# Side-chain preferences of a nanobody designed against an NlpE-like protein from Pontibacter

A protein surface that mixes charged and greasy side chains poses an awkward chemical problem. A partner must cover the hydrocarbon without stranding the charges, and must replace the hydrogen bonds to water that it breaks on arrival. The site considered here, on an NlpE-like protein from Pontibacter, was of this kind, with acidic, basic and aliphatic residues spread across helix, strand and loop. The binder was a 124-residue nanobody with three variable loops, CDR1 to CDR3.

Target sequence, possibly a single domain of the protein: MKNLLYTTILILMSTLAFSGCQNNADSNEETAEATLIWSGEYMVDGCGFEVEIDGKRFKPENENEIDAAFKVEGELPVIITYEKLGRQLDIRCGLSTQSRAMDAIRIITVKKRT

Starting nanobody: QVQLVESGGGLVQAGDSLTLSCAASGRIDSNIVLGWFRQHPGKEREFVASIYVANGSTYYADSVKGRFTISRDDVKNMVYLQMNSLKPEDTAVYYCAAISLDLVYLGGSKWDYWGQGTQVTVSS

The predicted pose of the binder on its target:
Amino acid sequence: MKNLLYTTILILMSTLAFSGCQNNADSNEETAEATLIWSGEYMVDGCGFEVEIDGKRFKPENENEIDAAFKVEGELPVIITYEKLGRQLDIRCGLSTQSRAMDAIRIITVKKRT
Amino acid sequence: QVQLVESGGGLVQAGDSLTLSCAASGRIDSNIVLGWFRQHPGKEREFVASIYVANGSTYYADSVKGRFTISRDDVKNMVYLQMNSLKPEDTAVYYCAAISLDLVYLGGSKWDYWGQGTQVTVSS
Repeated sequence: MKNLLYTTILILMSTLAFSGCQNNADSNEETAEATLIWSGEYMVDGCGFEVEIDGKRFKPENENEIDAAFKVEGELPVIITYEKLGRQLDIRCGLSTQSRAMDAIRIITVKKRT
Repeated sequence: QVQLVESGGGLVQAGDSLTLSCAASGRIDSNIVLGWFRQHPGKEREFVASIYVANGSTYYADSVKGRFTISRDDVKNMVYLQMNSLKPEDTAVYYCAAISLDLVYLGGSKWDYWGQGTQVTVSS
């Protein structure tokens, strides 16, 4: 049943590509081992979620979509699928007025790695 | 598989305290997060509190912070929700739930295991 549905969808998507500029292919998706960091809620001087990939810190623009189950203290090793957005986000937290500009990502999937 | 059974619900007065219990059985490994959700009449389930088995890390919804406490007895595989300073708006069916962090998540309440629920009613 699923394989037949996927085959039908694939045929329809190829015909829609002629009528649209781009299908919904994930051409700039990357998958990486990363560290998910929960620094607490913004209301209580926390900084929300941040993601460290290869020693570089990123800000997920869609951090509010990450399940509460991931709001655990400490650094959580994860496997992440994401898109780099090509822009920075400056989301300040706590009492700081200093810039916290970080390269932005959009998280597509996240799971804990062991 | 994880099986969850809640108990401890009932009718109480505003300002009272109540402790809910959840007996968890089956495969409870360190990647499991255990928690409580509640469902108000006519509304969707909402997250209340959680505890991460691996390190005991807890997390609470804003509406219950300072009043509710989640805890776990590792030996008995029991999860507790201590509810203090109860208000009429805490009236709901309370569900114990579990999820493995090995699974892929983005948004929403997609927890895999649920109990049958226990009613808590807080009269004014």

Every structure and outcome described here was predicted, and no binding was measured. Residues were numbered sequentially along each chain, not by an antibody scheme. Each mutant was built from and compared with the best design so far, called the template. The first template was the starting nanobody, which could not be placed on the target with confidence.

## 1. p.Leu101Phe and p.Ser109Phe

Together, p.Leu101Phe and p.Ser109Phe probably impaired binding. Both put aromatic rings into CDR3, replacing an aliphatic side chain and a small polar one. Neither template nor mutant had a reliable pose, so contacts could not explain the result, and the pair was dropped.

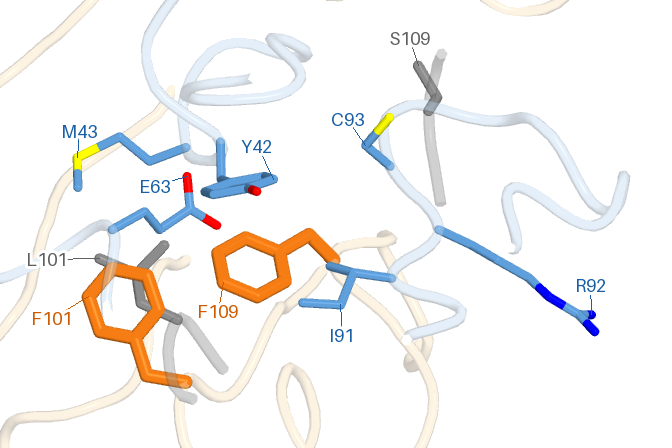
The p.Leu101Phe and p.Ser109Phe swaps, with the old binder laid onto the new pose, near target Tyr42, Met43, Glu63, Ile91, Arg92 and Cys93 (old side chains gray, new ones orange, target residues blue). These views use one predicted model apiece and draw its polar contacts as dashes; only those that persist from model to model count as bonds in the text.

## 2. p.Tyr52Leu

Predicted binding strength for p.Tyr52Leu was lower than for the template. The swap removed a ring and a hydroxyl from CDR2, but with both poses uncertain, no particular interaction could be blamed. Tyrosine was retained.

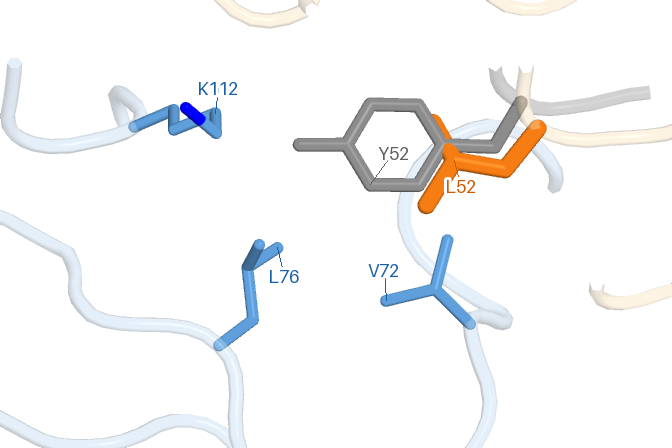
The p.Tyr52Leu swap with target Val72, Leu76 and Lys112.

## 3. p.Val104Gly and p.Gly107Val

With p.Val104Gly and p.Gly107Val, predicted engagement with the target intensified greatly, and a credible pose emerged. In CDR3, the new Val107 rested against target Glu65, Ile107 and Ile108, and its backbone hydrogen-bonded to that of Ile108. Binder Gly104 only grazed target Val110 and Lys111.

Valine favors an extended backbone and glycine makes room, so the pair may have let the loop lie along the target's strand. Neither swap could be credited alone, and both entered the template.

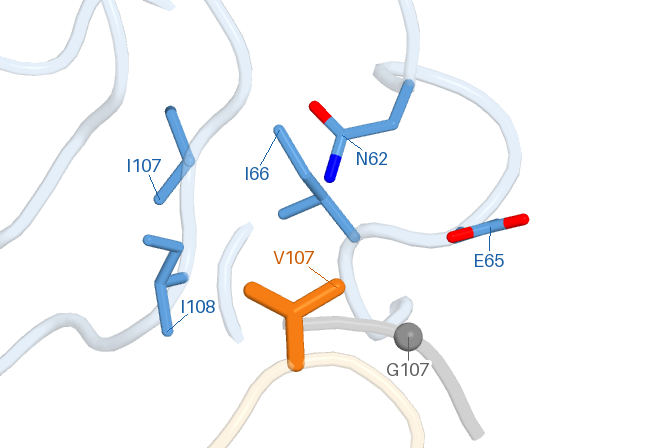
The p.Gly107Val swap, with the old binder laid onto the new pose, beside target Asn62, Glu65, Ile66, Ile107 and Ile108.

## 4. p.Val107Tyr

With p.Val107Tyr, the modelled complex seemed far more loosely bound. The binder's valine had supplied compact packing and a backbone bond to target Ile108, whereas the tyrosine mutant had no dependable pose. The ring was plausibly too bulky for this spot, and valine stayed.

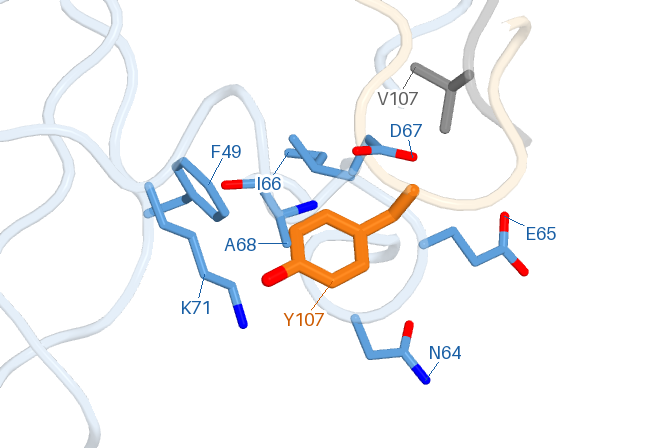
The p.Val107Tyr mutant laid onto the earlier design's pose, with target Phe49, Asn64, Glu65, Ile66, Asp67, Ala68 and Lys71.

## 5. p.Tyr52Leu

On the current template, p.Tyr52Leu probably impaired binding severely. Binder Tyr52 had lain against target Val72, and with leucine the pose became uncertain. Since leucine is also hydrophobic, the position apparently needed something more, perhaps the ring's shape or its hydroxyl. The swap was discarded.

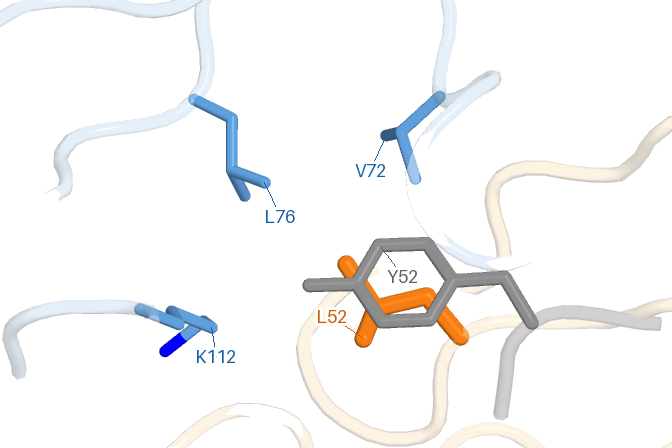
The p.Tyr52Leu swap beside target Val72, Leu76 and Lys112.

## 6. p.Ser57Ile

Predicted binding strength for p.Ser57Ile was far below the template's. In CDR2, Ser57 had touched target Val72 and Glu73 and hydrogen-bonded to the Glu73 backbone. Isoleucine kept the packing but could not make the bond, and binder Asn55 lost its own bond to that backbone.

A new backbone bond between binder Gly108 and target Glu65 did not compensate. The small hydroxyl seemed to support a local polar network, and serine was kept.

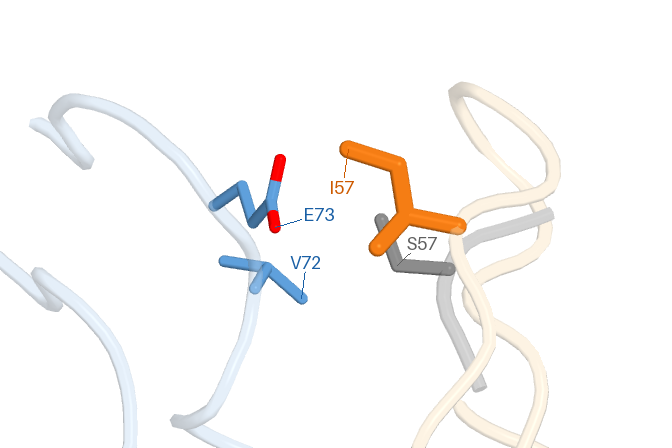
The p.Ser57Ile swap with target Val72 and Glu73.

## 7. p.Tyr105Ile

The p.Tyr105Ile mutant's predicted engagement faded sharply. Tyr105, in CDR3, had hydrogen-bonded to target Asp67 and packed against Asp67, Phe70 and Val110. Isoleucine preserved only the Phe70 contact and a backbone bond to Val110.

Elsewhere, binder Leu101 gained target Ala69 and Leu106 shifted from target Ile108 to Thr109, while binder Val107 left Ile108 and Ser57 stopped packing on Glu73. A short, branched side chain apparently could not span what the ring had covered. The template was unchanged.

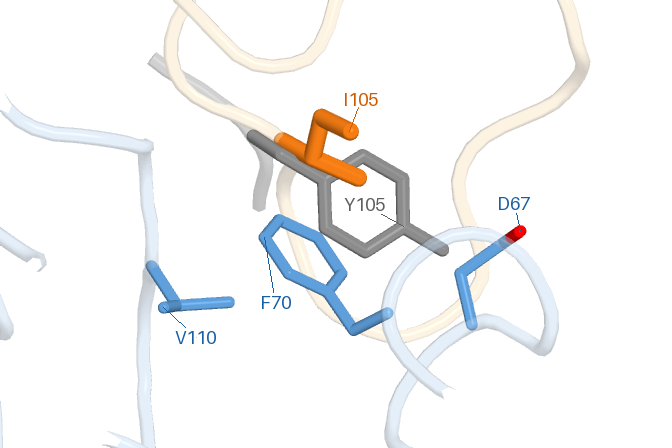
The p.Tyr105Ile swap with target Asp67, Phe70 and Val110.

## 8. p.Ile32Tyr

With p.Ile32Tyr, the modelled complex seemed more tightly bound. Neither residue at this CDR1 position made lasting contact with the target. However, binder Tyr52 gained a hydrogen bond to target Lys112, while binder Tyr105 lost its packing on Val110. The benefit was presumably indirect, perhaps through the seating of neighboring loops, and the swap was carried forward.

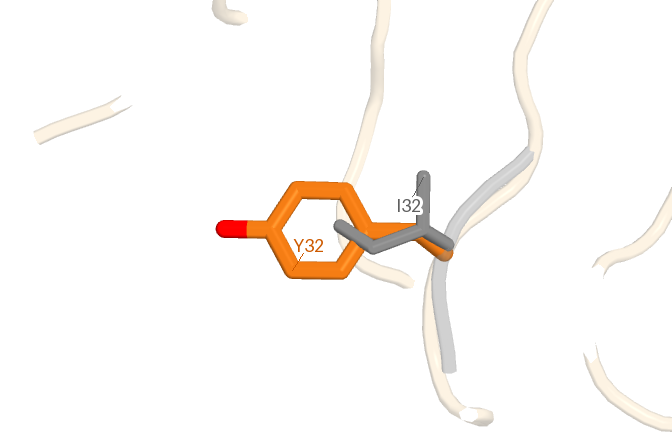
The p.Ile32Tyr swap, with no target residue close enough to be drawn.

## 9. p.Gly104Ala

The p.Gly104Ala swap probably weakened binding. Alanine brushed target Val110 and Lys111 just as glycine had, so the contacts offered no explanation. The loop may have needed a backbone conformation that comes more easily to glycine, which was retained.

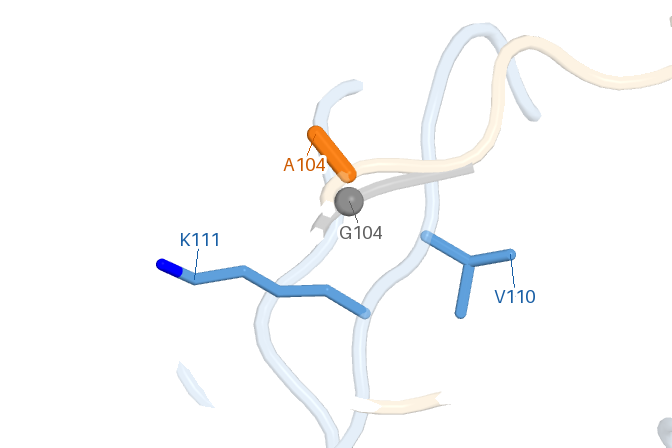
The p.Gly104Ala swap with target Val110 and Lys111.

## 10. p.Ser57Gln and p.Asp102Glu

Predicted binding strength with p.Ser57Gln and p.Asp102Glu was lower than for the template. Binder Gln57 still touched target Val72 but lost the packing and hydrogen bond at Glu73, and the bond from binder Asn55 went too. In CDR3, Asp102 had lain against target Lys112, whereas Glu102 met Thr114 instead. Binder Leu101 gained target Ala69.

The lost bonds echoed the isoleucine mutant at position 57, suggesting that size mattered there as well as polarity. The cost could not be divided between the swaps, and neither was kept.

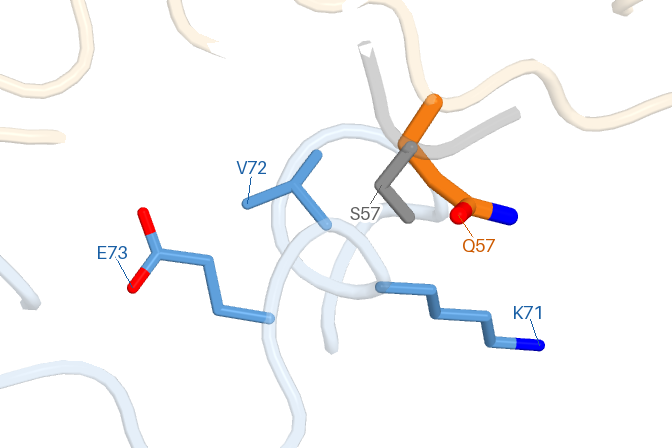
The p.Ser57Gln swap with target Lys71, Val72 and Glu73.

## 11. p.Tyr59Glu

The p.Tyr59Glu mutant's modelled engagement faded. In CDR2, Tyr59 had hydrogen-bonded to target Glu41 and Lys71 and packed against both, as well as Ala68. Glutamate kept only the Lys71 packing and brought a negative charge close to Glu41.

Binder Asn55 and Ser57 also lost their hold on target Glu73, although Leu101 gained Ala69. A neutral hydroxyl can serve an acid and a base at once, and losing it along with the ring was a likely cause, perhaps aggravated by repulsion. Tyrosine stayed.

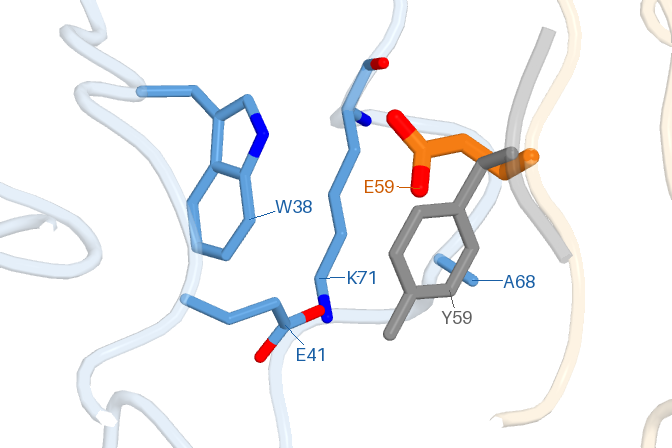
The p.Tyr59Glu swap with target Trp38, Glu41, Ala68 and Lys71.

## 12. p.Tyr105Lys

With p.Tyr105Lys, the modelled complex seemed much more loosely bound. Lysine kept the backbone bond to target Val110 but lost the ring's packing on Asp67 and Phe70, and it formed no salt bridge with Asp67. The binder's Tyr52 lost its bond to target Lys112 and its Leu106 left Ile108, while its Leu101 gained Ala69. Opposite charge appeared no substitute for a flat aromatic surface, and the swap was dropped.

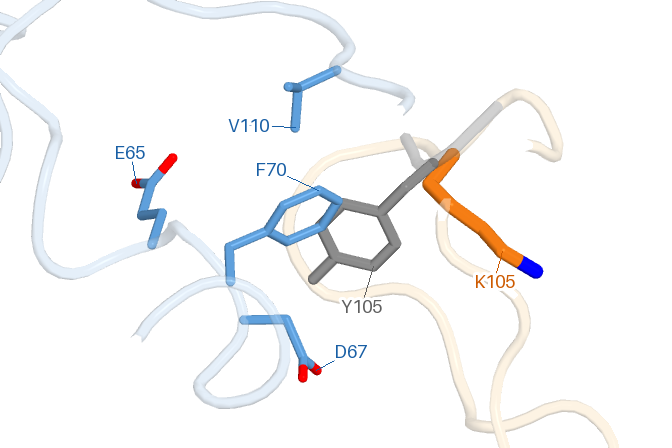
The p.Tyr105Lys swap with target Glu65, Asp67, Phe70 and Val110.

## 13. p.Leu106Ser and p.Trp111Phe

In combination, p.Leu106Ser and p.Trp111Phe probably impaired binding severely. In CDR3, Leu106 had rested on target Ile108, while Trp111 had covered Asp67 and Ala69 and hydrogen-bonded to Asp67. The mutant had no trustworthy pose. Phenylalanine lacks tryptophan's ring NH and serine offers little hydrophobic surface, but the two effects could not be separated. Both swaps were set aside.

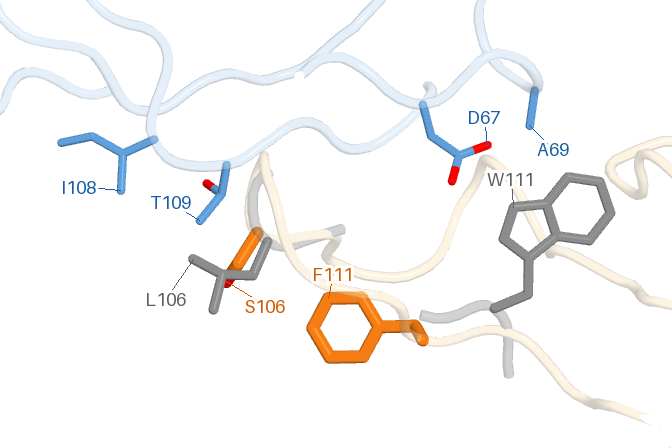
The p.Trp111Phe and p.Leu106Ser swaps with target Asp67, Ala69, Ile108 and Thr109.

## 14. p.Leu106Thr

Predicted binding strength for p.Leu106Thr was higher than for the template. Where leucine had pressed on target Ile108, threonine only skimmed Ile108 and Thr109, and binder Val107 also lost its packing on Ile108. The contacts therefore did not explain the gain. A more polar residue may have suited a partly exposed position, and this mutant became the template.

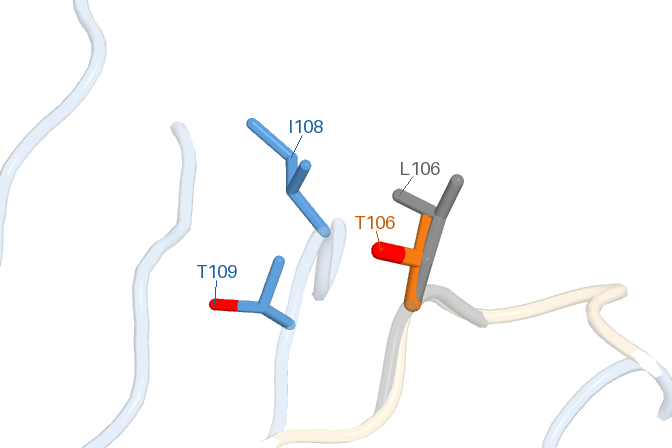
The p.Leu106Thr swap with target Ile108 and Thr109.

## 15. p.Trp111Asn

The p.Trp111Asn mutant's predicted engagement faded drastically. The binder's tryptophan had hydrogen-bonded to target Asp67 while covering Asp67 and Ala69, and without it no reliable pose remained. Asparagine can also donate a hydrogen bond, so the indole's reach and breadth probably mattered. Tryptophan was kept.

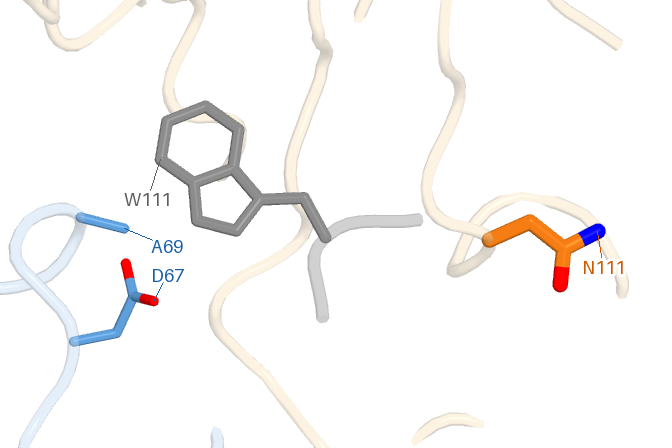
The p.Trp111Asn mutant laid onto the earlier design's pose, with target Asp67 and Ala69.

## 16. p.Val107Tyr

With p.Val107Tyr on this later template, the modelled complex seemed far more loosely bound. This time a pose survived, in which tyrosine touched target Glu65 but lost valine's packing on target Ile107 and the backbone bond to Ile108.

Binder Tyr52 traded its Lys112 bond for contact with target Leu76, binder Leu101 gained Ala69, and binder Tyr105 bonded to Asp67. These gains did not offset what looked like a ring displacing the loop from the strand, so valine remained.

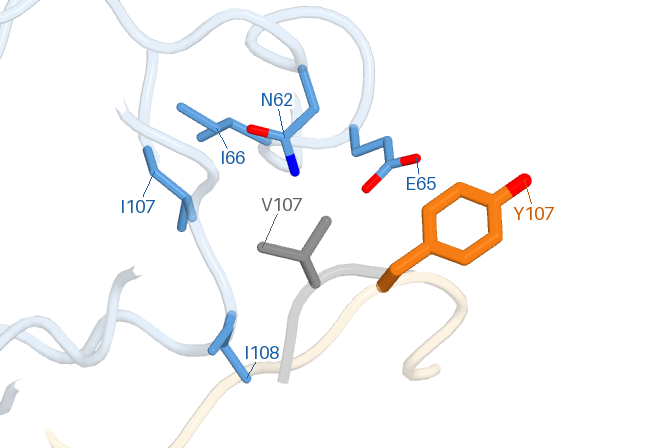
The p.Val107Tyr swap with target Asn62, Glu65, Ile66, Ile107 and Ile108.

## 17. p.Thr106Gln

The p.Thr106Gln swap probably made little difference to binding. Glutamine settled against target Thr109, where threonine had only grazed it and Ile108. The position seemed to accept polar side chains of different lengths, and with no clear gain, threonine was retained.

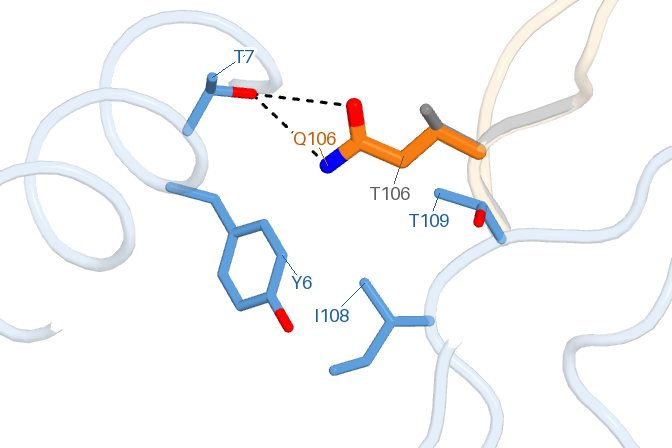
The p.Thr106Gln swap with target Tyr6, Thr7, Ile108 and Thr109.

## 18. p.Tyr59Ala

Predicted binding strength for p.Tyr59Ala was lower than for the template. Alanine still touched target Lys71 but lost both hydrogen bonds and the packing on Glu41 and Ala68. Because an uncharged replacement also carried a cost, the earlier glutamate result probably reflected the missing tyrosine and not repulsion alone. The swap was not adopted.

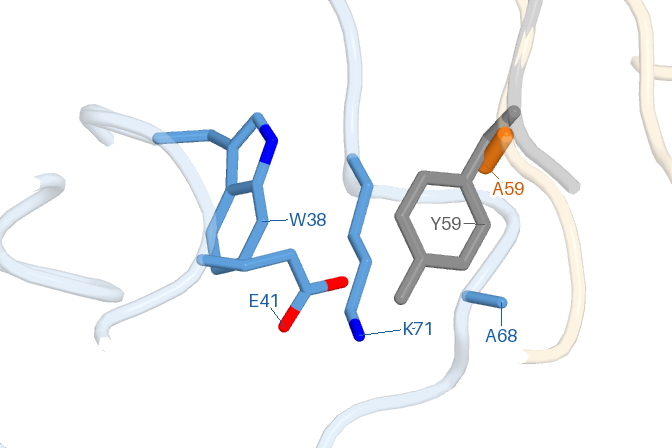
The p.Tyr59Ala swap with target Trp38, Glu41, Ala68 and Lys71.

## 19. p.Tyr105Ser

The p.Tyr105Ser mutant's modelled engagement faded steeply. Serine held the backbone bond to target Val110 but reached neither Asp67 nor Phe70. Binder Tyr52 exchanged its Lys112 hydrogen bond for packing on target Lys112 and Leu76, and binder Leu101 gained Ala69. As with isoleucine and lysine, the backbone bond seemed insufficient without the ring. The template stood.

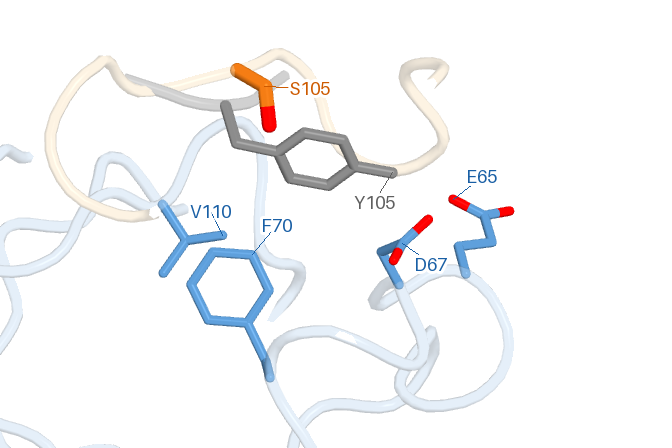
The p.Tyr105Ser swap with target Glu65, Asp67, Phe70 and Val110.

## The resulting design and what the target favored

The best design was mutant 14, which carried p.Ile32Tyr, p.Val104Gly, p.Leu106Thr and p.Gly107Val. It had a confidently modelled interface and was predicted to bind far better than the starting nanobody.

Final nanobody: QVQLVESGGGLVQAGDSLTLSCAASGRIDSNYVLGWFRQHPGKEREFVASIYVANGSTYYADSVKGRFTISRDDVKNMVYLQMNSLKPEDTAVYYCAAISLDLGYTVGSKWDYWGQGTQVTVSS

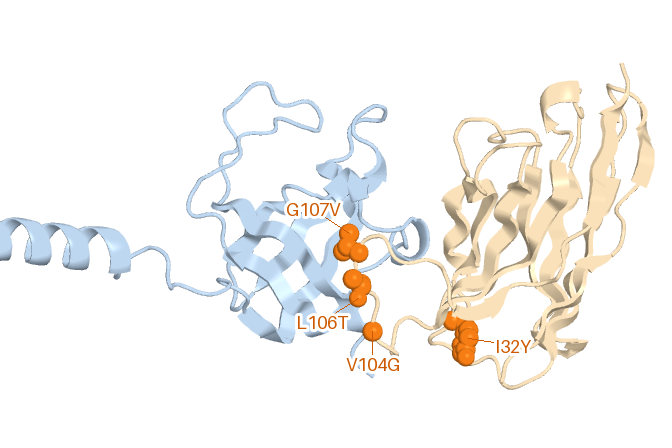
The whole final complex, with the target pale blue, the binder pale orange and the side chains that differ from the start as orange spheres.

The predictions favored a CDR3 that followed the target's strand, with backbone bonds from binder Leu101, Tyr105 and Val107 to target Lys112, Val110 and Ile108, respectively. Within this loop they preferred a compact valine at 107, glycine at 104 and a polar threonine or glutamine at 106. Large aromatics suited the target's surface around Asp67, where binder Tyr105 also reached Phe70, and binder Trp111 covered Ala69 and bonded to Asp67.

In CDR2, the predictions favored tyrosine at 52 for target Val72 and Lys112, tyrosine at 59 to bridge target Glu41 and Lys71, and a small serine at 57 that shared the Glu73 backbone with binder Asn55. Tyrosine at binder position 32 seemed to help indirectly. Binder Asn31, Val33 and Phe47 also met the target but were never varied.

The changes to avoid, on these predictions, were replacing the binder's interface aromatics, enlarging its positions 57, 104 or 107, and placing an acid beside target Glu41. New contacts elsewhere repeatedly failed to make up for a lost ring or a broken bond to the target's backbone.